# Editing a minibinder against a bacterial nuclease

The target is a bacterial Phage-Barnase-EndoU-ColicinE5/D-RelE like nuclease 3 domain-containing protein.

Target sequence, possibly a single domain: MAKVSDRYGNQIEITDERWNHIITGHPELKDFHEEVLETIKKGRRRQDTIDDKKYKYIKDFANLPLGYTHLVVVVKLIKNKFVLTAYGIER

Starting binder sequence: RSNLEKLKELKHDFEDFLQDLEYDEENDEDDEDIDELFEKLMKYAEPIFQRLFDKRDFDEEIKKLIRKIEEIFEKIIRKYERRKRRKR

Modelled complex:
Amino acid sequence: MAKVSDRYGNQIEITDERWNHIITGHPELKDFHEEVLETIKKGRRRQDTIDDKKYKYIKDFANLPLGYTHLVVVVKLIKNKFVLTAYGIER
Amino acid sequence: RSNLEKLKELKHDFEDFLQDLEYDEENDEDDEDIDELFEKLMKYAEPIFQRLFDKRDFDEEIKKLIRKIEEIFEKIIRKYERRKRRKR
Repeated sequence: MAKVSDRYGNQIEITDERWNHIITGHPELKDFHEEVLETIKKGRRRQDTIDDKKYKYIKDFANLPLGYTHLVVVVKLIKNKFVLTAYGIER
Repeated sequence: RSNLEKLKELKHDFEDFLQDLEYDEENDEDDEDIDELFEKLMKYAEPIFQRLFDKRDFDEEIKKLIRKIEEIFEKIIRKYERRKRRKR
């Protein structure tokens, strides 16, 4: 279990089970747990177009796998605030 | 934005929705808006696919993304239909 605060005062959790789900779907991110936390801490946040309770945090990093330039961390901000999933993108 | 970038984003939107469904199952949660979110996702996706199919000239990278999206959609449909049966 990890908890991290964003710039807006939300305390957001990543359970070990949720992390395992993330790396099962995105095994290239297995060594990038710290960068996922950093994305929540310092990344830009935007509200999802489809689900207004869902937010995406995005941050650039120099040494991501597979040619990725940014991480996106998907968070639900409801009564419990948690990481739903994460993935890399190339920009 | 390019069609390729739109498809990449759409794939992630489908993956995010699948994760919502899986999270609700694992935690015995009932997200009151899931039916509305499914409808919004379908409405968002439809014009993207219509535009792509109207052009009919797909390169291999686009075809691969479409196949990935279809696989994710099949998983969504299976879980969504199971969810609807449990509501009764």

All structures and binding outcomes here are computed predictions, and none comes from an experiment.

## Contacts around target Phe82 and the Ile50 loop

The first variant changes binder Tyr23 to Phe and Lys40 to Gln. It is predicted to bind far more weakly than the parent sequence, meaning the best design so far. In the parent, Tyr23 on helix 1 rests against target Phe82, and Lys40 on helix 2 grazes target Ile50. With a hydroxyl and a positive charge removed, the binder cannot be placed reliably, and neither edit can be blamed alone.

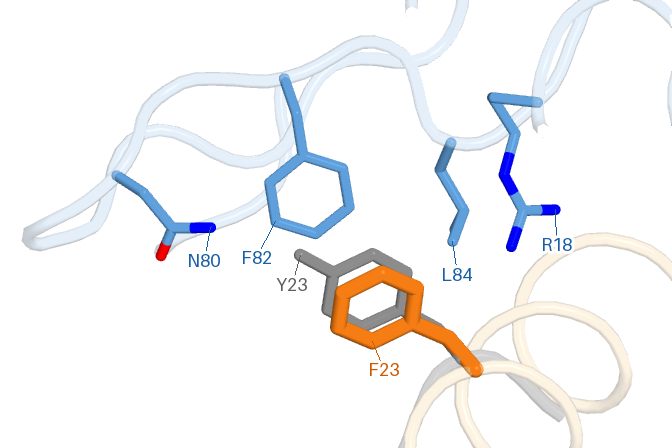
Tyr23 to Phe, overlaid on the parent's pose near target Arg18, Asn80, Phe82 and Leu84, with the old side chain gray, the new one orange and target residues blue. In every panel, a dashed line is a polar contact in that particular model; only those that persist from model to model count as bonds in the text.

Changing Asp33 to Ser and Leu41 to Tyr, both on helix 2, leaves the modelled interaction about as strong as before. Ser33 gives up a salt bridge to target Lys53, while Tyr41 lies more fully against target Ile50 and hydrogen-bonds to target Lys54. That lysine also switches partners from binder Asp20 to Asp16. Gains and losses may cancel, and the parent sequence stays.

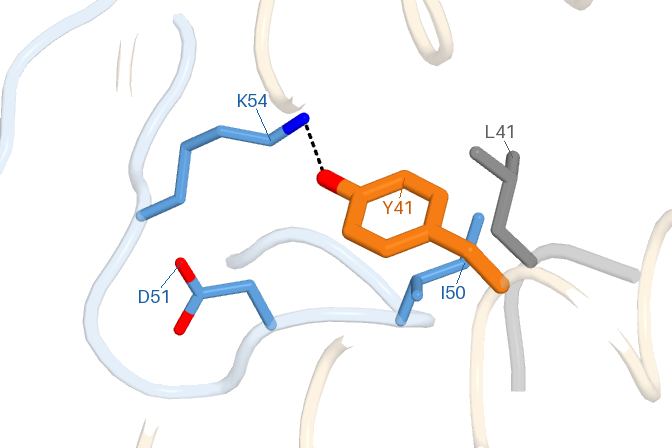
Leu41 to Tyr, with target Ile50, Asp51 and Lys54.

On its own, Leu41 to Asp is predicted to be severely damaging. The leucine only brushes target Ile50, yet no dependable complex emerges with aspartate. Since tyrosine is accommodated here, the position may need a large, mostly nonpolar side chain.

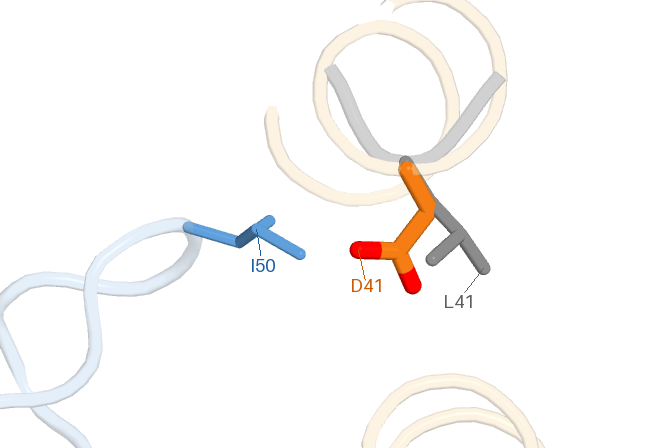
Leu41 to Asp, overlaid on the parent's pose beside target Ile50.

A variant combining Phe17 to Tyr on helix 1 with Glu32 to Leu in the following loop is far inferior by the score. Its placement is uncertain. In the parent, Phe17 hardly reaches target Lys54 and Glu32 has no lasting target partner, so the contacts do not explain the drop.

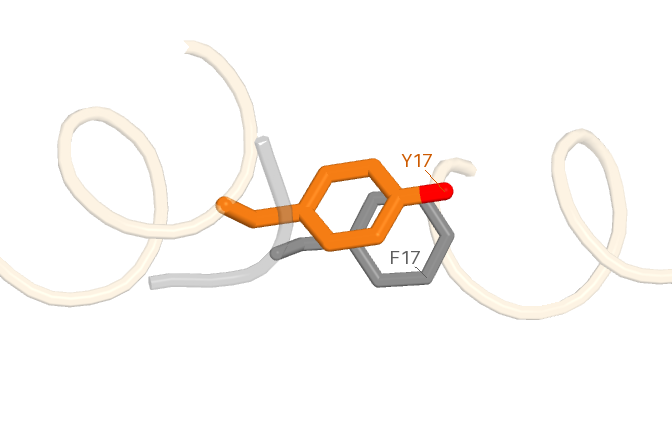
Phe17 to Tyr, with no target residue near enough to draw.

The loop edit Asp31 to Glu is predicted to be tolerated, with no clear gain, and is not kept. Asp31 skims target Lys76, whereas the longer glutamate approaches the like charge of target Asp51. Binder Asp33 also loses its bridge to target Lys53, which suggests that this pairing is dispensable.

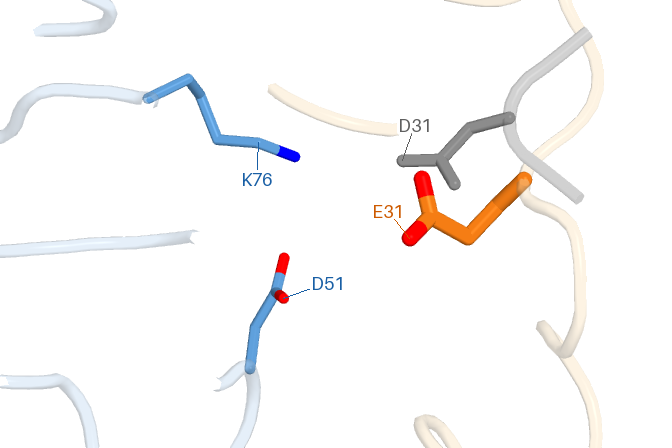
Asp31 to Glu, with target Asp51 and Lys76.

With Glu9 to Ala on helix 1 and Asp33 to Lys, the modelled interaction gets much weaker. The original acids pair with target Arg46 and Lys53, respectively, and the variant has no convincing bound arrangement. Removing one negative charge and reversing another plausibly spoils the match to these basic residues.

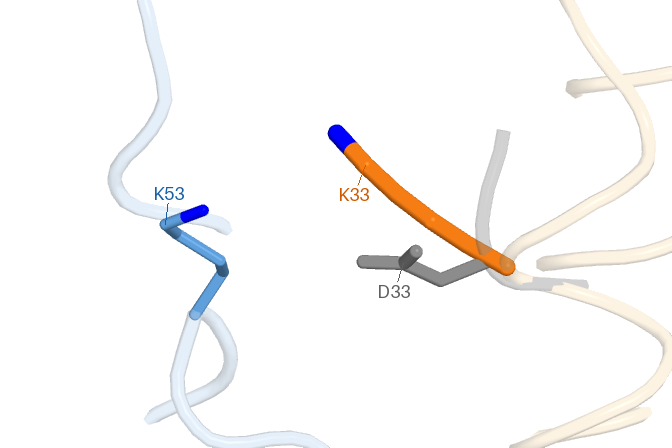
Asp33 to Lys, with target Lys53.

## Helix 1 and the target's strands

The next variant takes Asp16 to Glu and Gln19 to Leu, and is predicted to bind far more tightly. Glu16 keeps the aspartate's contacts with target Lys56 and Val74, and also reaches target Lys54 and Leu84, although it nears target Asp48. Leu19 gives up a hydrogen bond to target Arg18 but offers target Leu84 and Thr85 a nonpolar neighbour. Longer reach and better hydrophobic contact may both help, outweighing salt bridges lost by binder Asp20 and Glu26. Both edits enter the parent sequence.

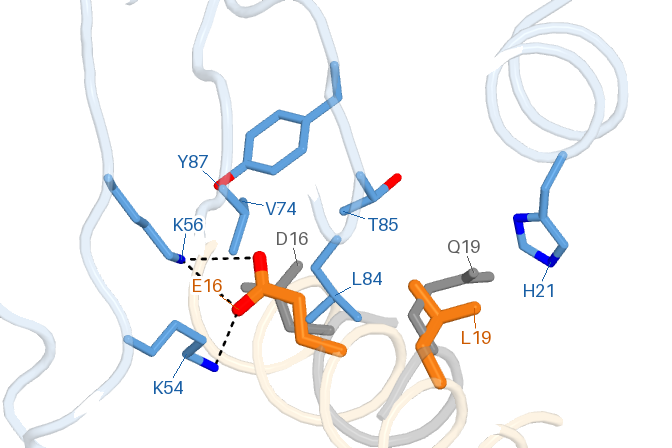
Asp16 to Glu and Gln19 to Leu, with target residues including Lys54, Lys56, Val74, Leu84 and Thr85.

Pairing Asp20 to Glu on helix 1 with Leu37 to Asn on helix 2 comes out about level by the score. Glu20 bridges to target Lys54 instead of Lys76 but remains near target Asp51. Asn37 trades contact with target Ile50 for a hydrogen bond to that same aspartate. These look like even exchanges, and neither edit is kept.

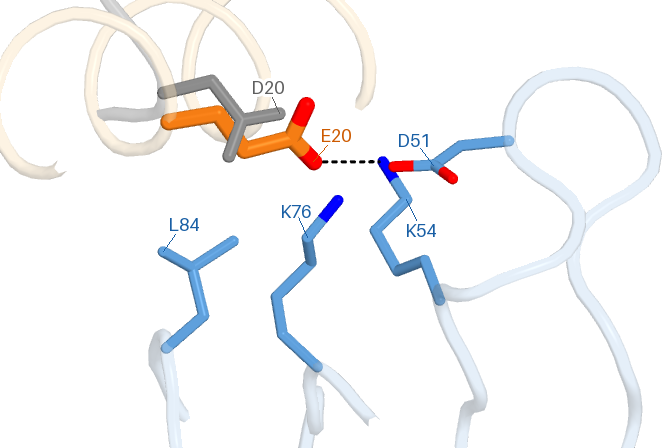
Asp20 to Glu, with target Asp51, Lys54, Lys76 and Leu84.

Lengthening Asp13 to Glu on helix 1 is predicted to be advantageous. Either acid pairs with target Lys56 and sits near target Asp48, but glutamate also bridges to target Lys54 and leans on target Ile50. The extra methylene probably supplies the reach. Although binder Leu37 loses touch with that isoleucine, Glu13 is carried forward.

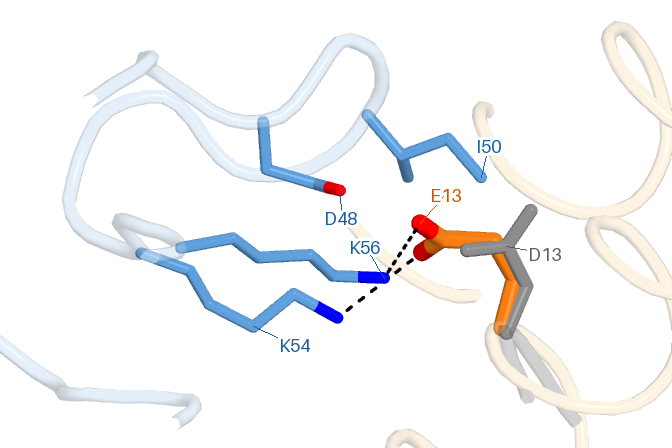
Asp13 to Glu, with target Asp48, Ile50, Lys54 and Lys56.

Next door, His12 to Lys makes the modelled interaction much weaker. Lysine still meets target Tyr87, but binder Glu13 loses its bridge to target Lys56, and binder Glu16 and Lys40 lose their packing with target Leu84 and Ile50, respectively. A flexible cation in place of a compact ring may disturb the neighbouring acids.

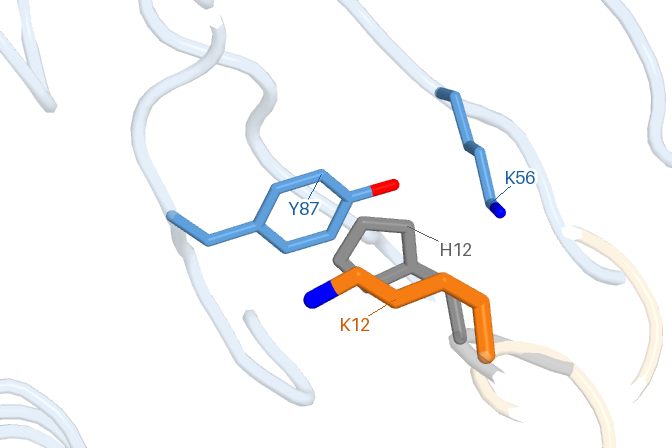
His12 to Lys, with target Lys56 and Tyr87.

The variant with Glu13 to Gln and Leu37 to Trp is inferior by the score. Gln13 hydrogen-bonds to target Asp48 and Lys54 but cannot form the glutamate's salt bridges, while Trp37 spreads beyond target Asp51 onto target Lys54 and Lys76. The lost charge is a plausible cause, though the bulky ring could also contribute.

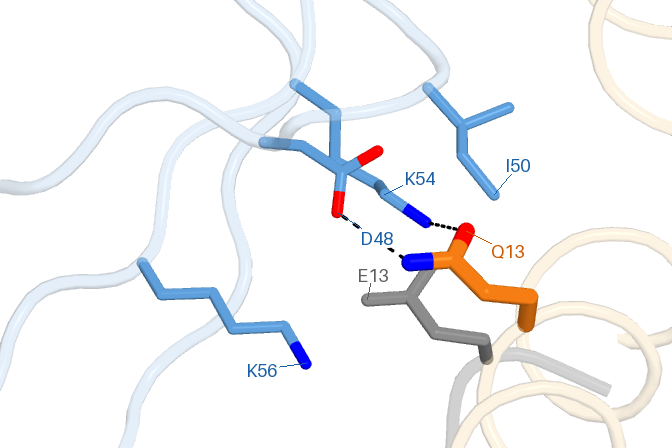
Glu13 to Gln, with target Asp48, Ile50, Lys54 and Lys56.

## Around target Ile50 and Asp51

Editing Lys40 to His is predicted to be highly damaging. In the current parent sequence, the lysine lies against target Ile50. With histidine, the binder has no trustworthy position, perhaps because a short, mostly neutral ring cannot replace a long, charged chain.

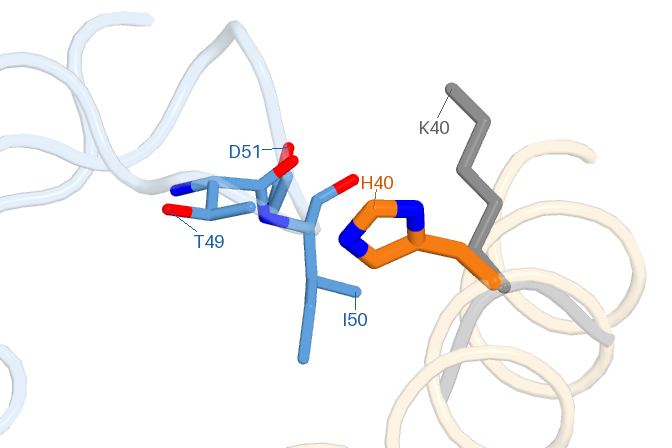
Lys40 to His, overlaid on the parent's pose near target Thr49, Ile50 and Asp51.

At the same site, Lys40 to Phe gives a variant predicted to bind far more weakly. Phenylalanine might seem a natural partner for target Ile50, but the complex is again uncertain. Lysine's flexibility, or its charge beside an acidic target loop, may matter more than hydrophobicity.

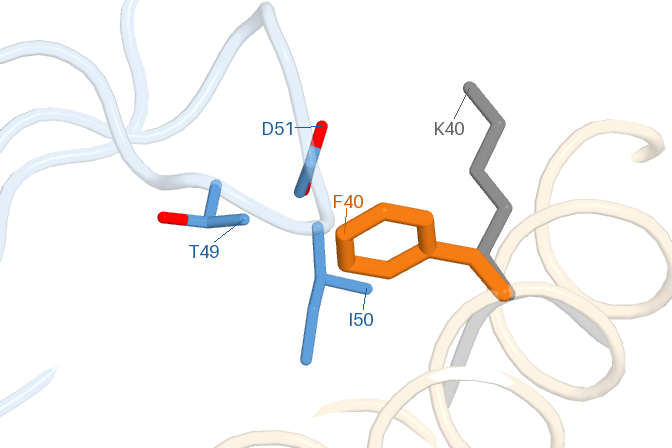
Lys40 to Phe, overlaid on the parent's pose near target Thr49, Ile50 and Asp51.

When Asp20 to Ser accompanies Leu37 to Ile, the modelled interaction gets stronger. Ser20 removes a negative charge near target Asp51, which Ile37 contacts as the leucine does. Binder Asp31 takes over the bridge to target Lys76, binder Tyr23 gains a hydrogen bond to target Asn80, and binder Glu16 is no longer close to target Asp48. Reduced repulsion is a reasonable explanation, though neither edit is tested alone. Both join the parent sequence.

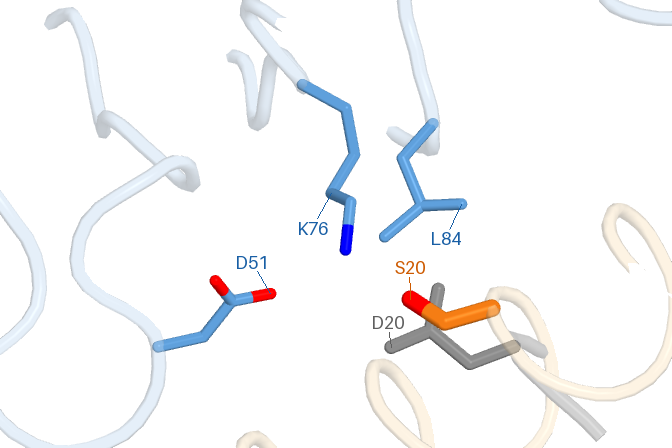
Asp20 to Ser, with target Asp51, Lys76 and Leu84.

## The surface around target Leu84

Together, Glu16 to Asp and Lys40 to Glu are far inferior by the score. The shorter Asp16 retains target Lys54 and Leu84 but loses target Lys56 and Val74. Glu40 reverses a charge and only grazes target Ile50. Either loss could account for the result.

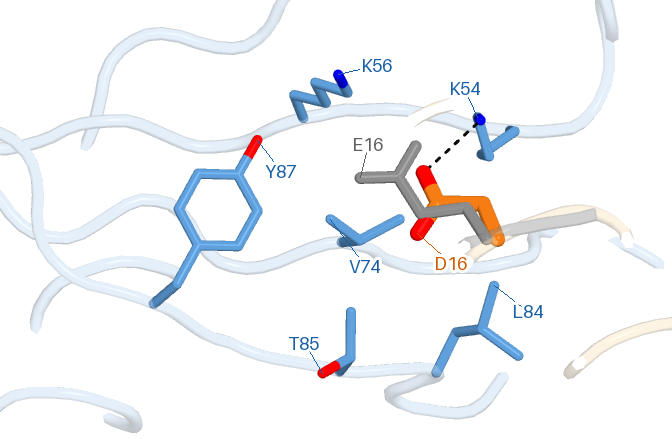
Glu16 to Asp, with target residues including Lys54, Lys56, Val74 and Leu84.

Changing Leu19 to Trp and Asp33 to Trp is predicted to be very damaging. Trp19 touches target Leu84 and Thr85 just as leucine does, so its bulk brings no new partner. Trp33 forfeits the bridge to target Lys53, and binder Asp31 parts from target Lys76. Because other variants tolerate losing the former pairing, ring size or the loop's lost bridge may matter more.

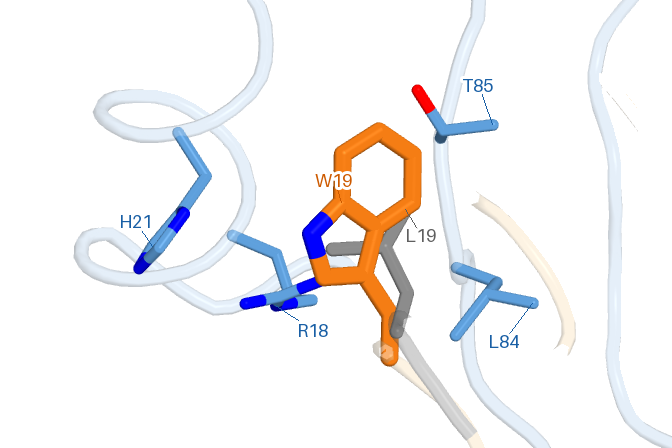
Leu19 to Trp, with target Arg18, His21, Leu84 and Thr85.

## The whole interface

The best design carries Asp13 to Glu, Asp16 to Glu, Gln19 to Leu, Asp20 to Ser and Leu37 to Ile. It is predicted to bind far more tightly than the starting binder, and its interface is modelled with confidence.

Final sequence: RSNLEKLKELKHEFEEFLLSLEYDEENDEDDEDIDEIFEKLMKYAEPIFQRLFDKRDFDEEIKKLIRKIEEIFEKIIRKYERRKRRKR

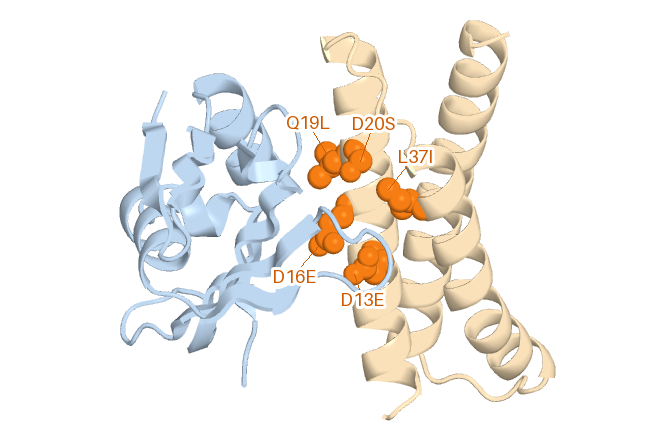
The final complex, with the target pale blue, the binder pale orange and side chains that differ from the start as orange spheres.

The predictions favor glutamates at binder positions 13 and 16, each long enough to reach both target Lys54 and Lys56. Around them, helix 1 sets His12 against target Tyr87, a medium-sized nonpolar Leu19 against target Leu84 and Thr85, and Tyr23 against target Phe82. Near target Asp51, a small neutral residue at position 20 is favored in combination with Ile37. Binder Lys40, Leu41 and Tyr44 cover target Ile50, while binder Asp31 and Asp33 pair with target Lys76 and Lys53.

Single edits argue against lysine at position 12, histidine or phenylalanine at 40, and aspartate at 41. Paired edits warn, less conclusively, against neutralizing Glu13, shortening Glu16, reversing the charge at 33 or 40, and placing tryptophan at 19, 33 or 37.